The target is a four-helix bundle protein from Bacteroidota. Its site is a largely helical surface on which leucines and aromatic residues lie among polar and charged side chains.

The target sequence, possibly one domain of the protein, is: MLAVCFKVPKSREYNAFVNQLIRSSSSVGANYRASQRAKSTADFINKLKIVEEEADESVYWLEIFEEILPTHSKEVLKLQKEGKELLAITVASINTAKRNQNRK

The starting design, an 83-residue minibinder, is: SKQKELIKQQKKYIKALKKLVKKKKKNGSSIKLDIIIAILLAIALIIYLALRLYKIIYGDDEYDEEEEELDKEFKEVVKEANN

Co-folded model of the target and the binder:
Amino acid sequence: MLAVCFKVPKSREYNAFVNQLIRSSSSVGANYRASQRAKSTADFINKLKIVEEEADESVYWLEIFEEILPTHSKEVLKLQKEGKELLAITVASINTAKRNQNRK
Amino acid sequence: SKQKELIKQQKKYIKALKKLVKKKKKNGSSIKLDIIIAILLAIALIIYLALRLYKIIYGDDEYDEEEEELDKEFKEVVKEANN
């Protein structure tokens, strides 16, 4: 089991990823609470851009983990594929909101 | 633990998502409602990825019904948001 554990310095890379998620979740949660107060449409779009960047970065981290976890590559690839599909849904919703705001 | 905190946050965001998707289906969409749903989907996606990656990296053998229920609920609400 030690040999498998040494293929990836799991806690360091995972901790970096989790710390990024905690910052992202806090920022997006604040954006969610602020959006409930019906601020300007420009404020909503800025919040969407931040959230889109954080979601895209999360999927990028999965690409990194696929390269450094070769013994788990099947499971990471499955999660990456699923994550990309879910990201596409999120981006479609963001783009629809941006397009509607721009057209007025 | 970080994992338990993420589970707690995910429950909150999925609950909010279910309410908003139901409202959208009942009353129709609006720009504001679509934006809020998109924000919550992104949060829930980020947390979902973190929780799933945790299981892959640390190889948790312990059965965790709470996480399995959250994963199922998240996927269901994503499907409902697309309908």

The binder engages mainly through its second helix, flanked by the first and third. Each step makes replacements in the binder and is compared with the incumbent, the best design so far. All structures and outcomes described here are computed, and none has been measured in the laboratory.

The first step is p.Ile36Glu/p.Ala50Val/p.Ile57Leu/p.Tyr58Asn. Ile36 rests on target Tyr32, Ala50 grazes target Tyr14 and Leu21, and Tyr58 meets Tyr14. Ile57 contacts target Lys10, Tyr14, Phe65 and Leu69, with a backbone hydrogen bond to Lys10. The variant ranks far lower and has no reliable binding mode. Lost hydrophobic cover on the target's tyrosines may contribute, but no replacement can be singled out.

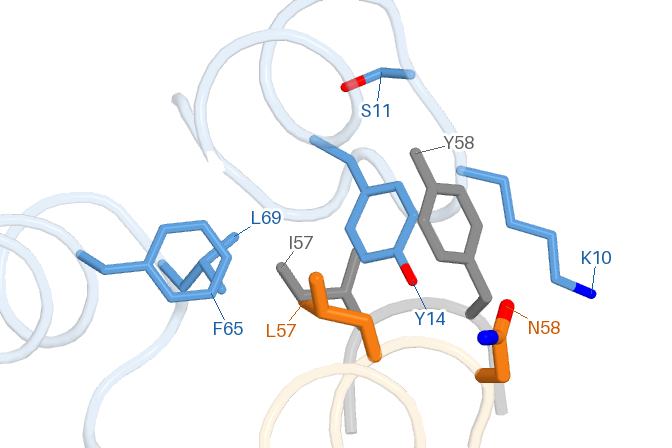
The p.Ile57Leu/p.Tyr58Asn replacements near target Lys10, Tyr14 and Phe65, with old side chains gray, new ones orange and target residues blue. Throughout, dashed lines are the polar contacts of just the one model drawn; the text goes by what most predictions agree on, which may be fewer bonds.

In p.Ile31Glu/p.Ile35Val, the first isoleucine touches target Asn100 and the second target Phe44, Leu48 and Ala97. Predicted affinity increases, and this becomes the incumbent. Val35 keeps the same partners, while Glu31 contacts target Asn100, Gln101 and Lys104 and hydrogen-bonds to Gln101. A polar residue plausibly suits these polar neighbors, although either replacement could be responsible.

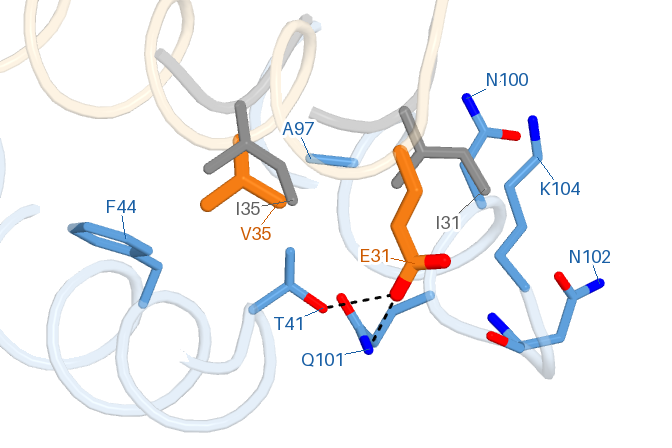
The p.Ile31Glu/p.Ile35Val replacements beside target Phe44, Ala97, Asn100, Gln101 and Lys104.

Next, p.Asp34Asn neutralizes an aspartate that hydrogen-bonds to target Asn100. The ranking is essentially unchanged, and the incumbent stays. Asn34 finds no stable partner, which suggests that the original bond adds little.

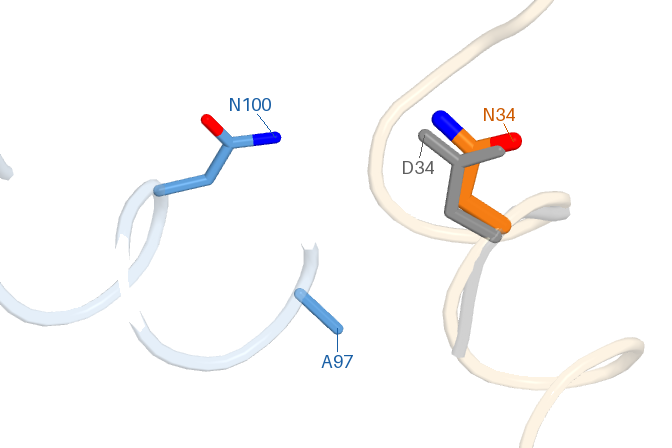
The p.Asp34Asn replacement near target Ala97 and Asn100.

The replacement p.Ile39Phe enlarges a side chain lying against target Val28, Phe44 and Leu48. This design ranks higher and is carried forward. The ring contacts target Asn31, Tyr32, Ser35, Lys47, Leu48 and Val51. Its broad face probably fills this space more completely, outweighing lost contacts such as that between binder Ala42 and target Val51.

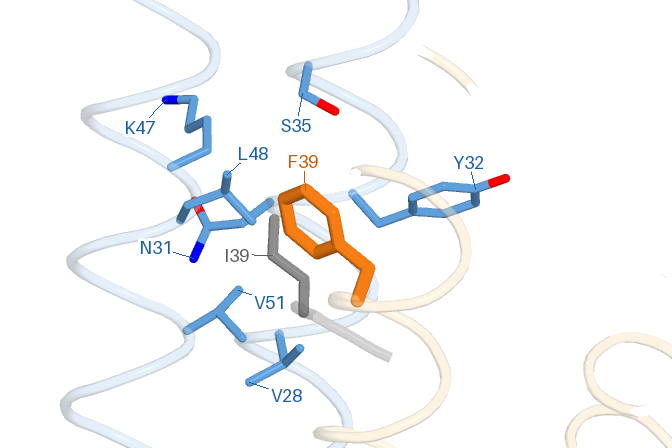
The p.Ile39Phe replacement among target Asn31, Tyr32, Ser35, Lys47, Leu48 and Val51.

The following step is p.Lys2Ala/p.Lys32Glu/p.Leu45Lys/p.Leu49Ile. Lys2 hydrogen-bonds to target Asn19 and touches Ile22, whereas Lys32 has no persistent partner. Leu45 lies against target Leu86 and Leu87, and Leu49 against target Ser58, Leu62 and Leu79. Predicted affinity decreases sharply, and no dependable complex emerges. Burying a lysine against leucines is a plausible cause, though it is not isolated here.

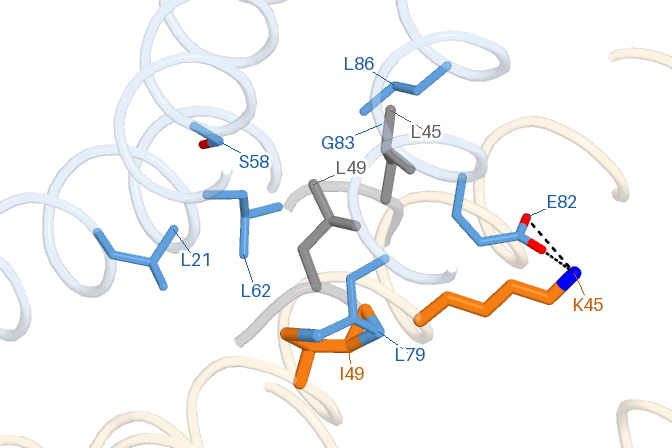
The p.Leu45Lys/p.Leu49Ile replacements near target Leu62, Leu79 and Leu86.

With p.Lys32Glu/p.Leu45Arg/p.Leu49Phe/p.Leu53Asn, three of those positions change again, along with Leu53, which nestles against target Phe17, Leu62 and Phe65. The result ranks far below the incumbent, with its placement uncertain. Arginine and asparagine would bring polar groups into a hydrophobic stretch, and phenylalanine might crowd it; their shares cannot be separated.

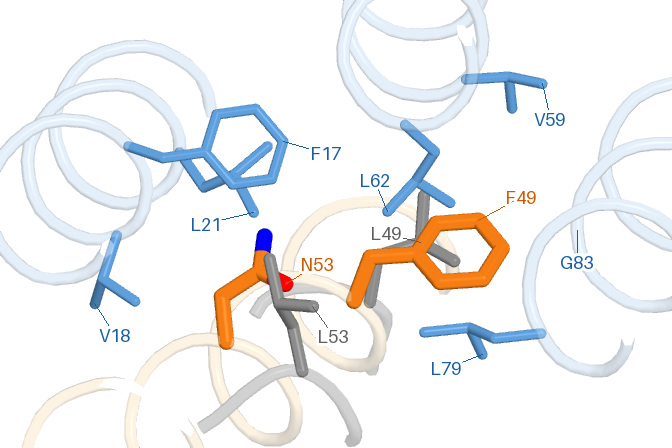
The p.Leu49Phe/p.Leu53Asn replacements, overlaid on the earlier design's pose, near target Phe17, Leu62 and Leu79.

The pair p.Ala50Ser/p.Ile57Val alters an alanine touching target Leu21 and an isoleucine touching target Tyr14 and Phe65. Predicted affinity decreases. Both new residues keep these partners, although binder Ile46 loses Leu21. A hydroxyl beside leucine, or a shorter side chain against the rings, may make the packing less favorable.

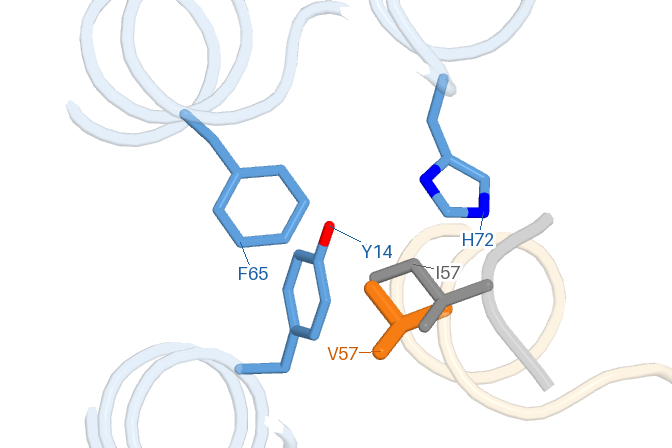
The p.Ile57Val replacement beside target Tyr14, Phe65 and His72.

Taken alone, p.Leu49Ile moves the branch point of the side chain facing target Ser58, Leu62 and Leu79. It ranks about level with the incumbent and is not retained. Ile49 gives up Leu79 but keeps the others, and binder Ile46 gains target Ser58. This tolerance suggests that p.Leu49Ile alone does not explain the earlier loss in combination.

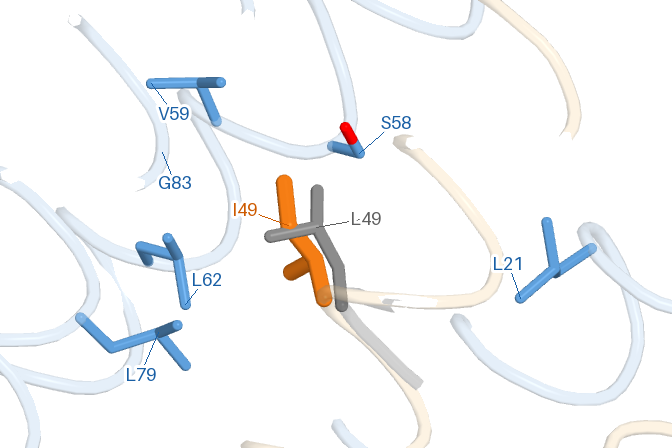
The p.Leu49Ile replacement among target Ser58, Leu62 and Leu79.

In p.Leu45Glu, an acid replaces the leucine that meets target Leu86 and Leu87. A steep decrease in predicted affinity follows, with no trustworthy docked arrangement. These leucines cannot compensate a carboxylate for the water it sheds. Together with the lysine and arginine variants, this suggests that the position needs a nonpolar side chain.

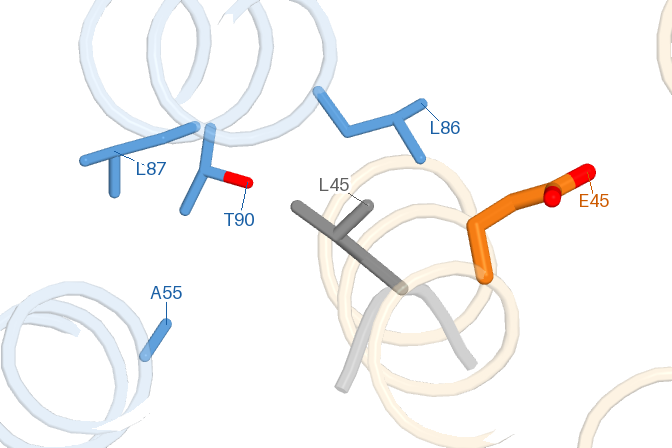
The p.Leu45Glu replacement facing target Leu86, Leu87 and Thr90.

The replacement p.Ile36Ala shortens a side chain resting on target Tyr32. The variant ranks higher and becomes the incumbent. Ala36 only brushes the ring, while binder Ala38 regains contact with target Ser93. The contacts do not readily explain the gain; removing a β-branched residue may favor the helix or let it seat better.

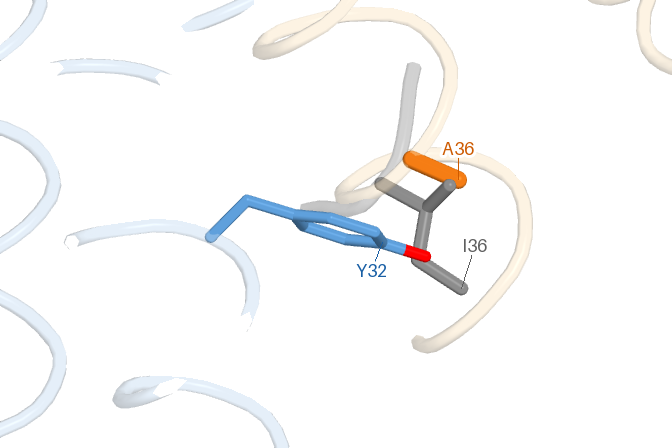
The p.Ile36Ala replacement beside target Tyr32.

The next step is p.Ala16Glu/p.Glu31Gln/p.Ala36Leu/p.Lys75Leu. Ala16, in the first helix, has no regular partner, Glu31 hydrogen-bonds to target Gln101, and Ala36 skims target Tyr32. Lys75, in the third helix, forms a salt bridge with target Glu82. Predicted affinity increases, and all four are kept.

Glu16 now hydrogen-bonds to target Tyr32, and Gln31 to target Thr41 while touching Asn100 and Gln101. Leu36 covers target Tyr32, Ser35 and Gln36, Leu75 reaches target Leu86, and binder Lys32 bonds to the backbone of Gln36. The credit cannot be apportioned, but leucine, like alanine, favors helices and lacks a β-branch, which fits the previous step.

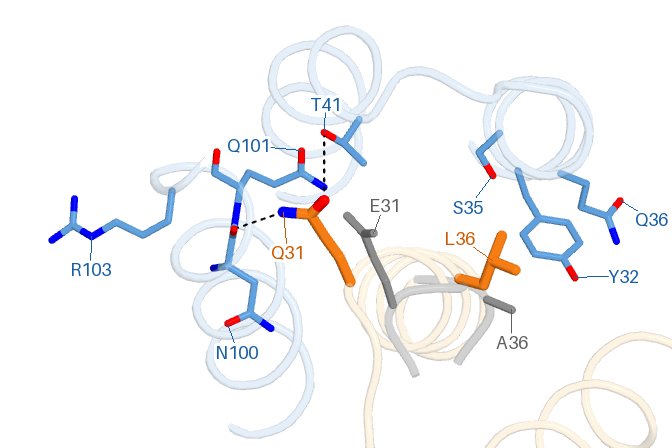
The p.Glu31Gln/p.Ala36Leu replacements near target Tyr32, Gln36, Thr41 and Gln101.

In p.Glu16Leu/p.Gln31Tyr/p.Ala38Gln/p.Leu75Met, Glu16 and Gln31 are the residues bonded to target Tyr32 and Thr41. Ala38 sits against target Ser93 and Ile94, and Leu75 against target Leu86. This combination ranks much lower, and its position on the target is unresolved. Lost hydrogen bonds or crowding at position 38 could each contribute.

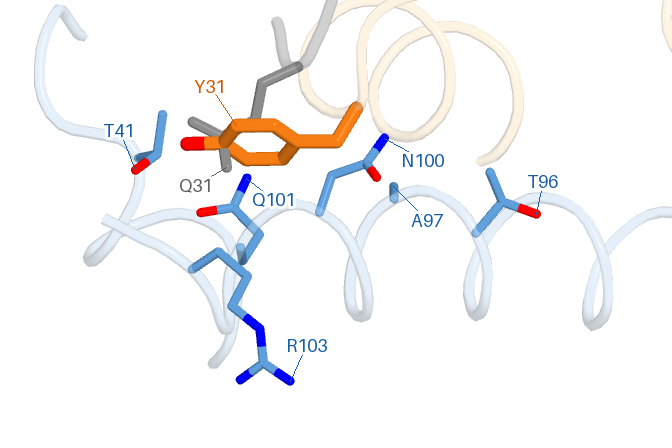
The p.Gln31Tyr replacement, overlaid on the earlier design's pose, near target Thr41, Asn100 and Gln101.

The replacement p.Tyr48Met concerns a tyrosine that hydrogen-bonds to target Glu82 and leans on both it and Leu86. Predicted affinity decreases greatly, leaving no credible binding mode. Methionine offers neither a hydroxyl nor a rigid ring, so either feature, or both, may matter.

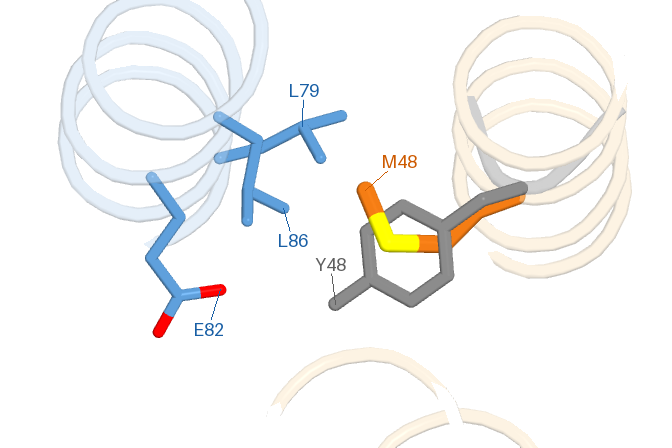
The p.Tyr48Met replacement near target Leu79, Glu82 and Leu86.

In p.Leu41Phe/p.Leu45Ala, Leu41 makes glancing contact with target Thr90 and Ser93, while Leu45 occupies the patch at target Leu86 and Leu87. The design falls far lower in the ranking. Phe41 meets target Ile89 and Thr90, but Ala45 merely grazes Thr90, and binder Ile46 loses target Glu54 and Ala55. Position 45 seems to need bulk as well as hydrophobicity, although the phenylalanine may share the cost.

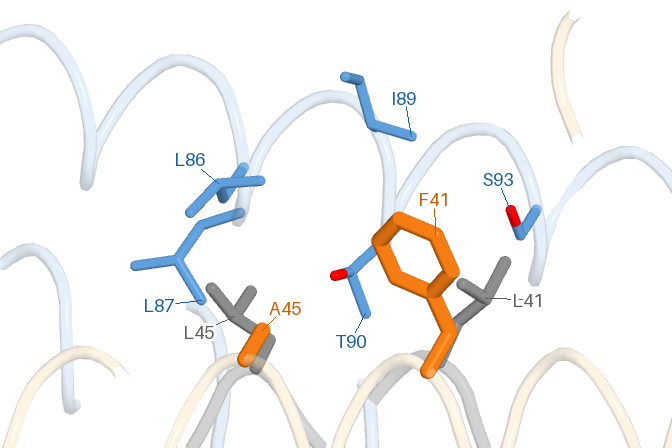
The p.Leu41Phe/p.Leu45Ala replacements near target Leu86, Leu87, Ile89 and Thr90.

With p.Glu16Lys, the charge is reversed on the residue hydrogen-bonded to target Tyr32. Predicted affinity decreases. Lys16 hardly reaches the ring, and binder Gln31 also loses its bond to target Thr41. The tyrosine hydroxyl probably prefers a carboxylate acceptor, which lysine cannot supply.

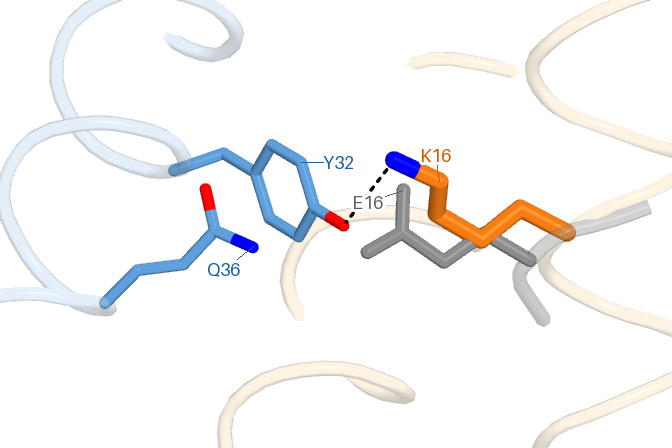
The p.Glu16Lys replacement near target Tyr32 and Gln36.

Another step makes p.Lys32Ile/p.Leu41Phe/p.Ile43Phe/p.Arg52Glu. Lys32 bonds to the backbone of target Gln36, Leu41 skims target Thr90 and Ser93, and Ile43 fits against target Val28, Gly29 and Tyr32. Arg52 touches target Leu79 and forms a salt bridge with Glu82. The variant ranks far lower and cannot be placed reliably. Repulsion from Glu82, crowding by the rings and the lost hydrogen bond are all possible causes.

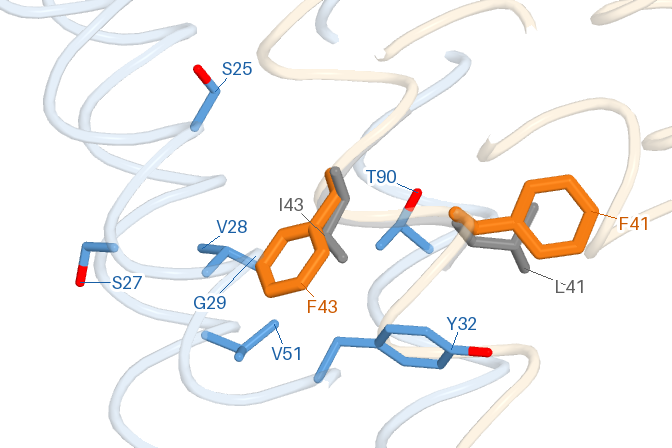
The p.Leu41Phe/p.Ile43Phe replacements, overlaid on the earlier design's pose, near target Val28, Gly29, Tyr32 and Thr90.

The best design overall comes from the eleventh step. It differs from the start by p.Ala16Glu/p.Ile31Gln/p.Ile35Val/p.Ile36Leu/p.Ile39Phe/p.Lys75Leu, ranks far higher, and has a confidently predicted interface.

Its sequence is: SKQKELIKQQKKYIKELKKLVKKKKKNGSSQKLDVLIAFLLAIALIIYLALRLYKIIYGDDEYDEEEEELDKEFLEVVKEANN

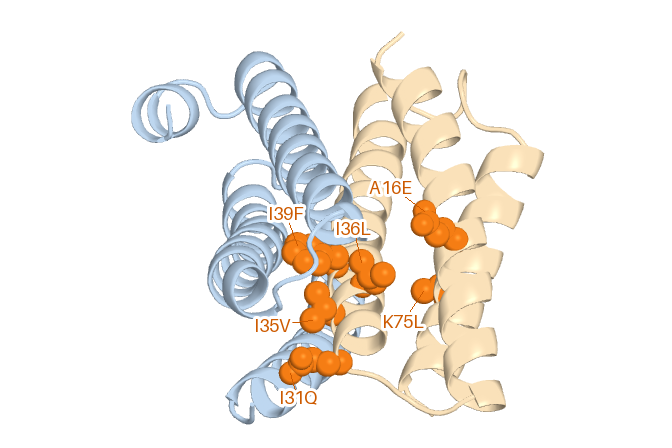
The final complex, with the target pale blue, the binder pale orange and side chains that differ from the start as orange spheres.

For this target, the predictions favor a long helix with a hydrophobic face and well-placed polar partners at its edges. The clearest preferences in the binder are Leu45 against target Leu86 and Leu87, Tyr48 at target Glu82, Phe39 between target Tyr32 and Leu48, and Glu16 as an acceptor for target Tyr32. Position 49 accepts leucine or isoleucine, and position 36 fares better with alanine than isoleucine, with leucine present in the best design. Evidence from combined replacements also supports polar Gln31, small Ala38 and Ala50, hydrophobic Leu53 and Ile57, and Arg52 opposite target Glu82. The predictions argue against charge or truncation at position 45, methionine at 48 and lysine at 16 and, less certainly, against added bulk at 38, 41 or 43.